Scientist: The target is a ribonucleoprotein from the TACK group of archaea, and the binder is a 94-residue minibinder.

The target sequence is MQNLKPFQIETGKKPMEELLKLIGSPVLVKLKNGMSYKGNLVKIDNYMNIYLQNAEEYDDNEKQIASYGDIIIRGNNILYVINPSLA

The starting binder is DELSEEESFESIIIFFFWKLANFLKENGGELSEEEREEILEEFREVLRDAKKHFPNPPSREEFEESFEFFFGDSEEFGELYEELKEIYEEIMSQ

Backbone model:
């Protein structure tokens, strides 16, 4: 039996605190299926779901294919989150 | 206002490893061979796609420093972290 170390990643606050600093910023959210969304990040929850305002959907050729109001993107579908100007 | 290049890189690292940590916690640290391969391939996909956004991607050492800063002791990830570091080097170090 392992000691209790294997799952004692500090899940307290450090990684989530860093992500919470992104709230209020425009972001690009890349999904596993190749689509992406640009919008204003308003919330990240403990399951890594992302809440965006004024979301715009892009296909994997970076062509805008839709605009939405407020959306929720399931964390399981997210590949990464970055500055939209880098894309 | 906008994320810096460093903040974008950090968010990539945090998002991947935070999700991985939660997955490992749910599974009691046990991974099937299929699950392990899916995790490794997801990291490759993250890096291949994200690399396009970083003309000067962080070095392996900088990646390791970021990981340690946010996640501390990497022993919870065990051999998987060693494999993920090798993938980072393969893809991000030209």
């Amino acid at each position: 039996m392992q000691n209790l170390k294997p799952f004692q990643i500090e899940t307290g606050k450090k990684p989530m605190e860093e992500l919470l600093k992104l709230i209020g910023s425009p972001v690009l959210v890349k999904l596993k299926n190749g689509m992406s969304y640009k919008g204003n990040l308003v919330k990240i929850d403990n399951y890594m779901n992302i809440y965006l305002q004024n979301a715009e959907e892009y296909d994997d050729n970076e062509k805008q294919i839709a605009s939405y109001g407020d959306i929720i993107i399931r964390g399981n579908n997210i590949l990464y989150v970055i500055n939209p100007s880098l894309a | 206002d906008e994320l810096s290049e460093e903040e974008s890189f950090e968010s990539i690292i945090i998002f991947f490893f935070w999700k991985l940590a939660n997955f490992l916690k749910e599974n009691g640290g046990e991974l099937s061979e299929e699950e392990r391969e899916e995790i490794l391939e997801e990291f490759r996909e993250v890096l291949r796609d994200a690399k396009k956004h970083f003309p000067n991607p962080p070095s392996r050492e900088e990646f390791e420093e970021s990981f340690e800063f946010f996640f501390g002791d990497s022993e919870e990830f065990g051999e998987l972290y060693e494999e993920l570091k090798e993938i980072y080097e393969e893809i991000m170090s030209q």

What does the site look like?

Colleague: It combines a helical face, including the target's Pro15, Glu18, Leu19 and Leu22, with strands carrying Met48 and Leu79 through Ile82. The target's Lys30 and Lys32 add positive charge. Every structure and binding outcome we discuss comes from computation, not measurement.

Scientist: Each step is compared with the working design, the best so far. How would binding shift if the starting binder took on p.Glu42His + p.Phe71Leu?

Colleague: It is predicted to weaken. The binder's Glu42 forms a salt bridge with the target's Lys32, whereas histidine, usually uncharged, just leans on the target's Leu79. The smaller leucine at 71 loses hold of the target's Pro15, and the binder repositions. Either loss could be responsible.

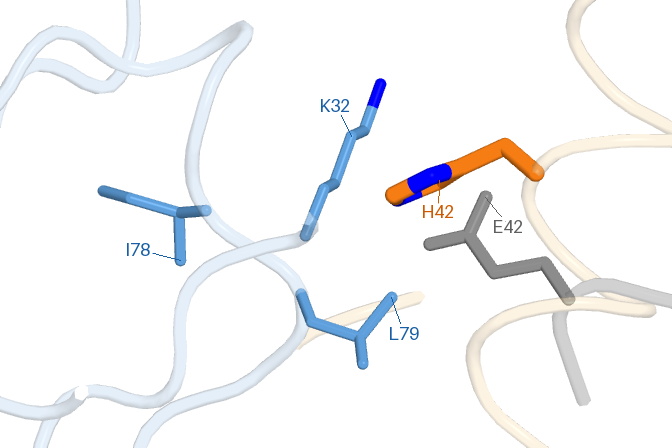
The binder's p.Glu42His beside the target's Lys32, Ile78 and Leu79, with the old side chain gray, the new one orange and target residues blue. Throughout, dashed lines are the polar contacts of just the one model drawn; the text goes by what most predictions agree on, which may be fewer bonds.

Scientist: Is the p.Glu10Leu variant a stronger binder?

Colleague: No, it's predicted to be weaker. Glu10, in the binder's first helix, sits near the target's Glu18, so leucine removes a pairing of like charges. But it hardly reaches that residue, and the binder moves, losing backbone hydrogen bonds to the target's Ser25 and Asn83. Those losses may outweigh the relief.

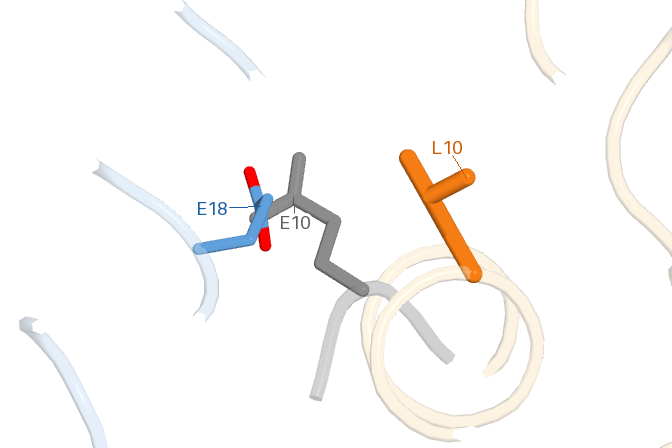
The binder's p.Glu10Leu with the target's Glu18.

Scientist: Which better describes p.Phe70Ala + p.Phe71Tyr, stronger than the working design or weaker?

Colleague: Weaker, by prediction. Phe70, in the binder's third helix, covers the target's Pro15 and Glu18. Alanine gives up both and meets the target's Ile9 in a rearranged complex, while the new tyrosine keeps the Pro15 contact. Losing the ring at 70 is a plausible cause, though it isn't tested alone.

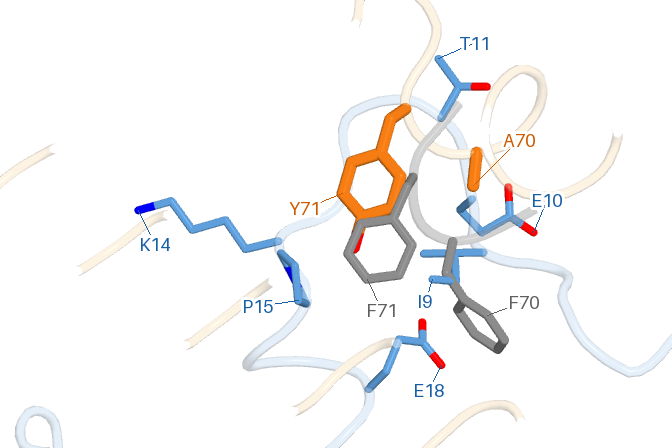
The binder's p.Phe70Ala + p.Phe71Tyr with target residues including Ile9, Pro15 and Glu18.

Scientist: What happens to binding with p.Ser4Ala + p.Ser8Asn?

Colleague: It is predicted to strengthen greatly, and this becomes the working design. Near the start of the first helix, Ser4 has no lasting contact, but alanine rests against the target's Leu86, a suitable partner for a methyl group. Asparagine at 8 retains serine's contact with the target's Ile82 and its hydrogen bond to the Asn83 backbone. The binder also resettles, bringing its Asp49 against the target's Lys30 and its Lys52 into a salt bridge with the target's Glu62. Neither replacement can take the credit alone.

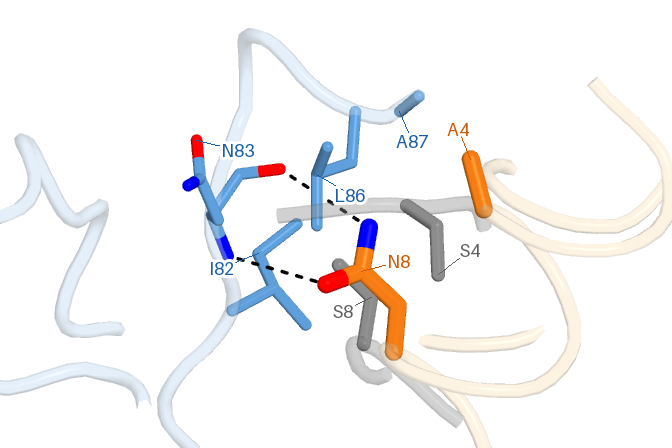
The binder's p.Ser4Ala + p.Ser8Asn with the target's Ile82, Asn83, Leu86 and Ala87.

Scientist: Does p.Val46Ile make a stronger binder?

Colleague: No, it's expected to bind about as well, so valine stays. From the binder's second helix, Val46 touches the target's Leu79. Isoleucine's extra carbon also reaches the neighbouring Tyr80, with no clear benefit.

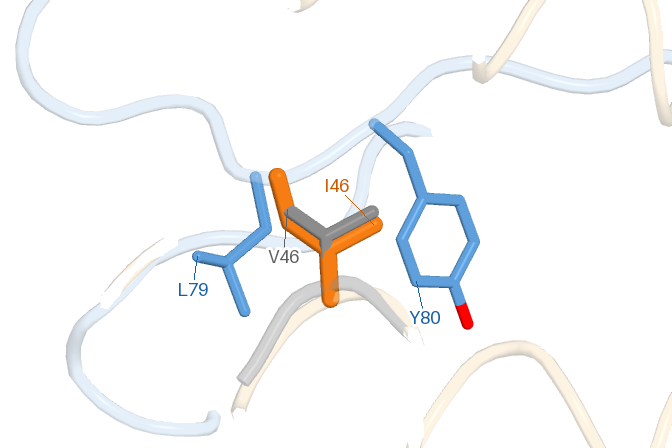
The binder's p.Val46Ile with the target's Leu79 and Tyr80.

Scientist: And is p.Val46Thr stronger or weaker?

Colleague: Neither; predicted binding is equivalent, and we keep valine. Threonine has a similar shape but carries a hydroxyl, and it trades the target's Leu79 for Tyr80. This position seems to tolerate small branched side chains of either polarity.

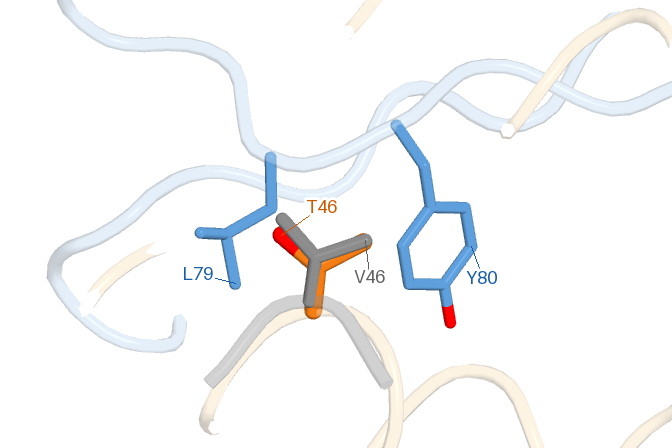
The binder's p.Val46Thr with the target's Leu79 and Tyr80.

Scientist: How would binding respond to p.Phe15Tyr + p.Phe77Tyr?

Colleague: It would likely weaken, according to the model. The binder's Phe15 sits in a hydrophobic cluster of the target's Leu19, Met48, Ile50, Ile78 and Val81. Tyrosine adds a hydrogen bond to the Met48 backbone but loses Leu19 and Ile50. Binder loop position 77, previously free, now touches the target's Leu4, and the whole binder shifts. This step cannot separate the two effects.

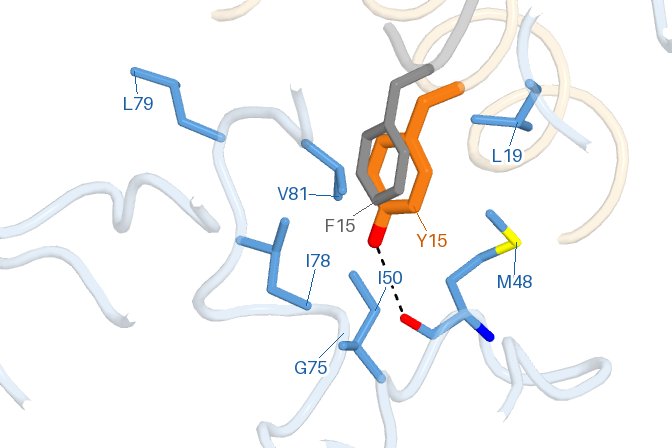
The binder's p.Phe15Tyr with target residues including Leu19, Met48, Ile50, Ile78 and Val81.

Scientist: Is the p.His53Met + p.Gly72Thr variant stronger?

Colleague: No, its predicted binding is weaker. His53, in the binder's second helix, hydrogen-bonds to the target's Tyr80 and lies against both it and Ile82. Methionine keeps only the nonpolar contact with Tyr80. In the binder's loop, threonine loses glycine's faint contact with the target's Thr11 and may restrict the backbone. Either could explain the altered fit.

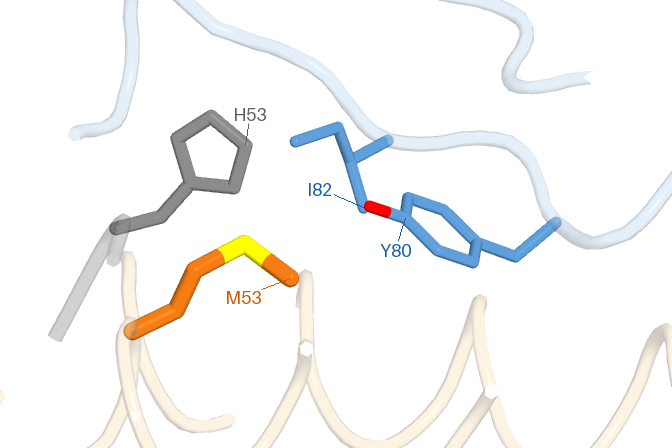
The binder's p.His53Met with the target's Tyr80 and Ile82.

Scientist: Where does p.Ser11Thr + p.Ala50Leu fall, stronger or weaker?

Colleague: On the weaker side, as computed. Threonine at binder position 11, like serine, only grazes the target's Leu19, Leu22 and Val81. The binder's Ala50 fits against the target's Tyr80, but leucine loses that contact, and the binder's Asp49 draws away from the target's Lys30. Perhaps leucine is too bulky there, though the pair leaves that open.

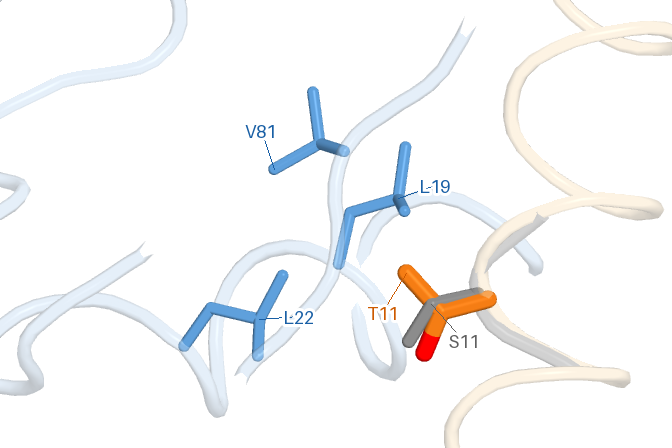
The binder's p.Ser11Thr with the target's Leu19, Leu22 and Val81.

Scientist: Would p.Glu45Leu shift binding?

Colleague: Probably not, the prediction says, so it isn't kept. The binder's Glu45 just brushes the target's Leu79, and leucine makes a fuller hydrophobic contact. However, the binder's Lys52 loses its salt bridge to the target's Glu62, which may offset the gain.

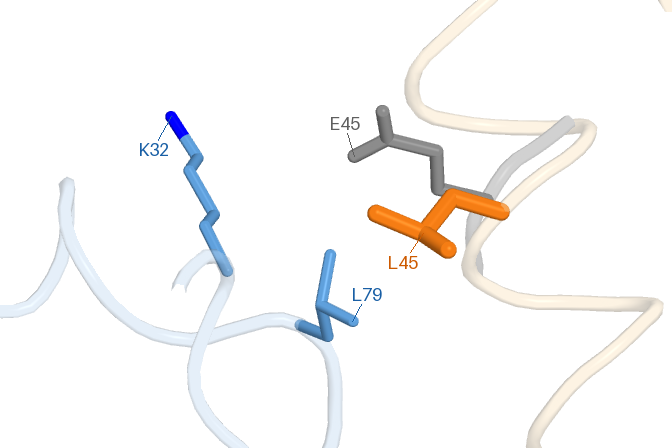
The binder's p.Glu45Leu with the target's Lys32 and Leu79.

Scientist: Is p.Ser11Tyr a stronger binder?

Colleague: Yes, it's predicted to be stronger, and it joins the working design. Where serine scarcely reaches the target, tyrosine lies across the target's Glu18, Leu19 and Leu22. Its broad ring probably covers nonpolar surface that serine and threonine leave exposed. As this is a single replacement, the gain belongs to position 11.

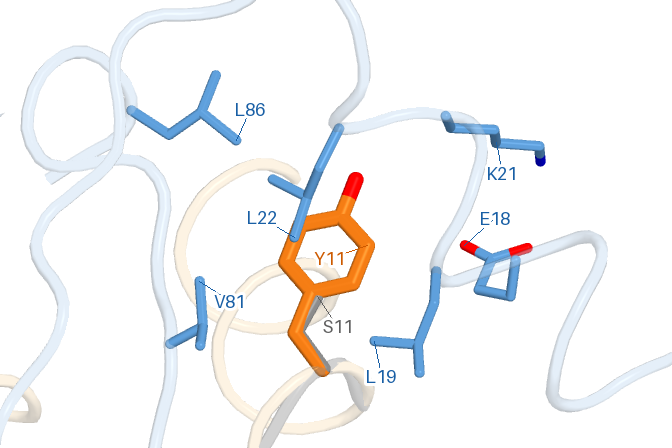
The binder's p.Ser11Tyr with target residues including Glu18, Leu19 and Leu22.

Scientist: Would you call p.Glu7Arg stronger or weaker?

Colleague: Neither; it's modelled as equivalent, and glutamate stays. Both side chains reach from the binder's first helix to the target's Leu86. That contact presumably uses their carbon stems, so reversing the charge matters little.

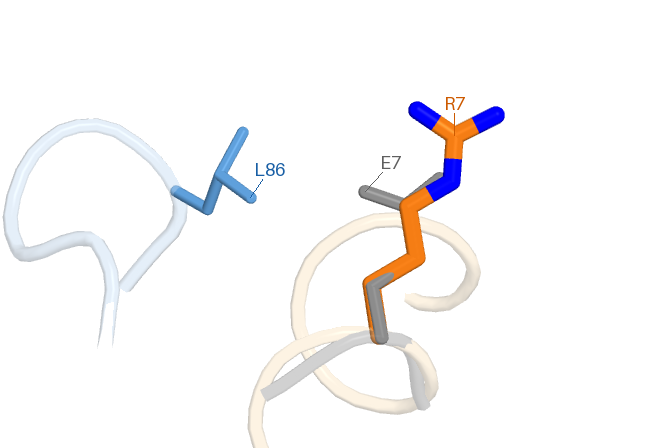
The binder's p.Glu7Arg with the target's Leu86.

Scientist: How would binding change with p.Phe70Glu + p.Asp73Leu?

Colleague: It is expected to weaken. Glutamate at 70 makes a salt bridge with the target's Lys13, but abandons the ring's contacts with the target's Lys14, Pro15 and Glu18. Leucine at loop position 73 loses aspartate's slight touch on the target's Gln8. Both pairs that remove the binder's Phe70 fare worse, which suggests, without proving, that the ring matters.

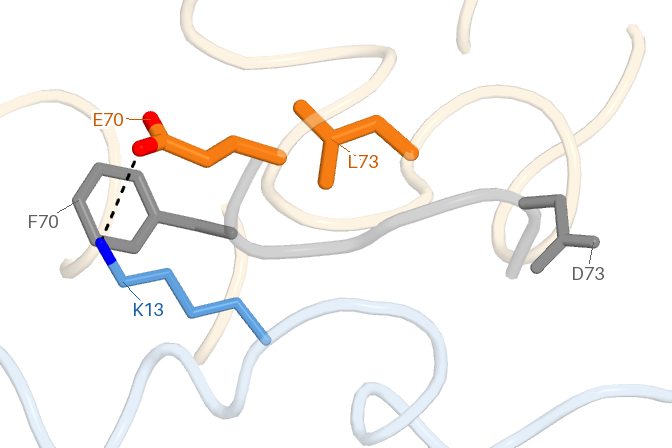
The binder's p.Phe70Glu + p.Asp73Leu with the target's Lys13, the old binder overlaid on the new pose.

Scientist: Does p.Trp18Lys + p.Ile39Val bind more strongly?

Colleague: Yes, by prediction, and both replacements enter the working design. Lysine at binder position 18 touches the same target residues as tryptophan: Pro15, Met16 and Met48. Its long carbon chain can cover nonpolar surface while the charged tip stays in water. Position 39, in the binder's second helix, has no stable target contact either way. The contacts don't explain the gain or show which replacement supplies it.

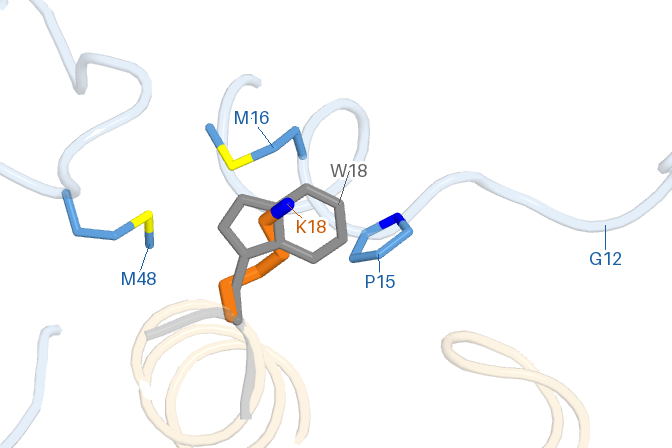
The binder's p.Trp18Lys with the target's Gly12, Pro15, Met16 and Met48.

Scientist: Is p.Glu7Gln + p.Phe15Tyr better described as stronger or weaker?

Colleague: Neither; computed binding is about the same, so the pair isn't adopted. Glutamine keeps the contact with the target's Leu86. Tyrosine again hydrogen-bonds to the target's Met48 backbone and loses Leu19, but now retains Ile50. The new bond may just repay the cost of burying a hydroxyl.

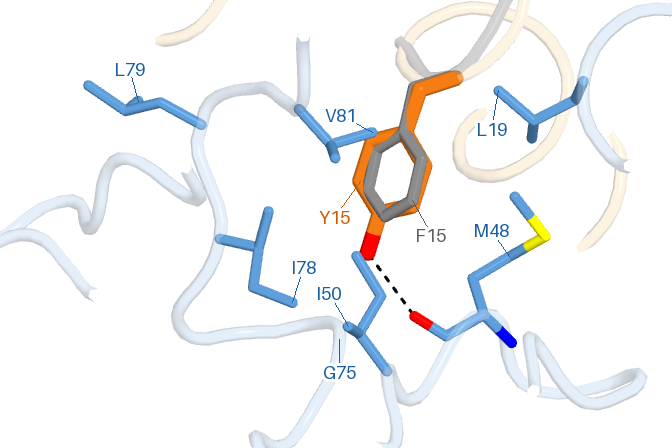
The binder's p.Phe15Tyr with target residues including Leu19, Met48 and Ile50.

Scientist: What would p.Val46Ile + p.Glu62Leu do to binding?

Colleague: The prediction is that it weakens. Isoleucine touches the target's Leu79 just as valine does, and position 62, in the binder's third helix, makes no lasting target contact with either side chain. Yet the binder moves, separating its Asp49 from the target's Lys30 and its Ala50 from the target's Tyr80. Isoleucine's earlier neutrality points toward position 62.

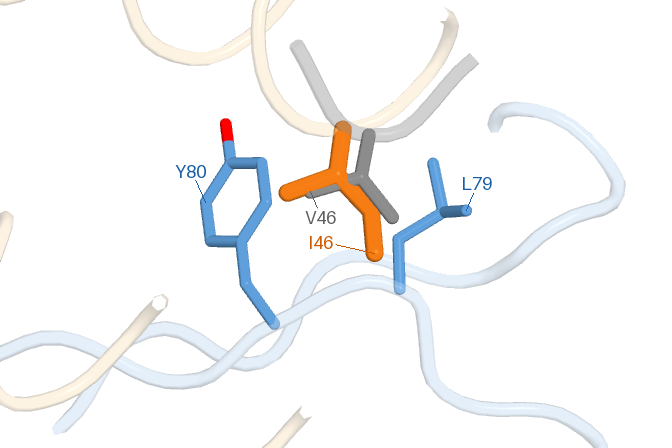
The binder's p.Val46Ile with the target's Leu79 and Tyr80.

Scientist: Is p.Glu62Leu alone a stronger binder?

Colleague: No, it's also predicted to be weaker, so this replacement is enough to cause a loss. Leucine still doesn't engage the target, but the binder again shifts and its Ala50 leaves the target's Tyr80. The effect appears indirect, perhaps through how the binder's helices sit together.

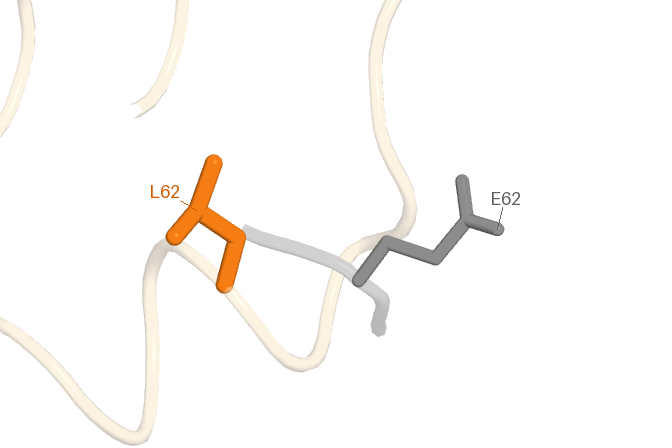
The binder's p.Glu62Leu, with the old binder overlaid on the new pose and no target residue close enough to be drawn.

Scientist: Which fits p.Glu2Leu + p.Phe15Tyr, stronger or weaker?

Colleague: Neither; predicted binding is equivalent, and the working design stands. Binder position 2 has no persistent target contact before or after. Tyrosine once more exchanges the target's Leu19 for a hydrogen bond to the Met48 backbone. It therefore seems tolerated here, and the earlier loss may reflect p.Phe77Tyr or the different working design.

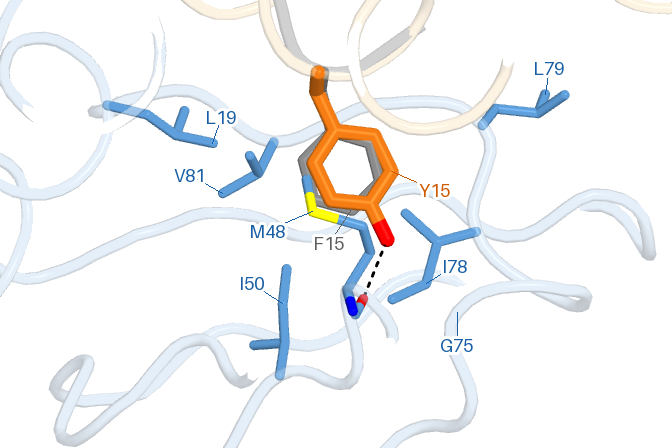
The binder's p.Phe15Tyr with target residues including Met48, Ile78 and Val81.

Scientist: So which design is best overall?

Colleague: The one carrying p.Ser4Ala + p.Ser8Asn + p.Ser11Tyr + p.Trp18Lys + p.Ile39Val. It is predicted to bind far better than the start, and its interface is modelled with confidence.

Its sequence is DELAEEENFEYIIIFFFKKLANFLKENGGELSEEEREEVLEEFREVLRDAKKHFPNPPSREEFEESFEFFFGDSEEFGELYEELKEIYEEIMSQ

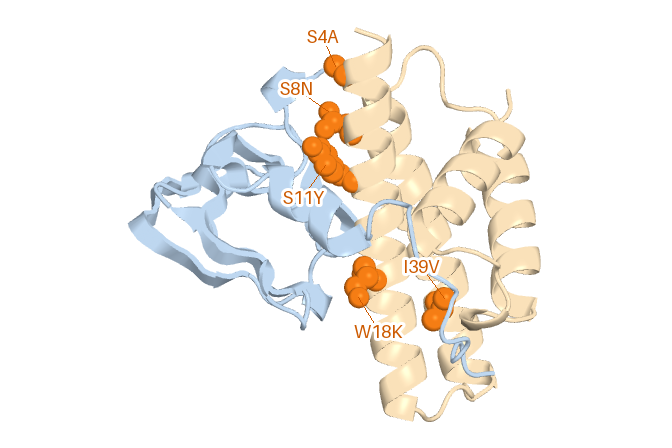
The whole final complex, with the target pale blue, the binder pale orange and side chains that differ from the start as orange spheres.

Scientist: What does this target want from a binder?

Colleague: The predictions favor a first helix that covers its nonpolar surface. That means a large ring at binder position 11 over the target's Leu19 and Leu22, and phenylalanine, or equally tyrosine, at 15 in the cluster around the target's Met48. The binder's Ala4 and Asn8, favored as a pair, meet the target's Leu86 and Asn83 backbone. Lysine serves at binder position 18, though its gain comes together with Val39.

Along the second helix, the favored design has acids at 42 and 49 facing the target's Lys32 and Lys30, with a small Ala50 and a hydrogen-bonding His53 against the target's Tyr80. From the third helix, rings at 70 and 71 cover the target's Pro15. Binder positions 7, 45 and 46 tolerate the alternatives tried.

The predictions argue against leucine at binder positions 10 and 62. Less certainly, since these replacements come in pairs, they also discourage enlarging Ala50 or giving up Glu42, His53 or the rings at 70 and 71.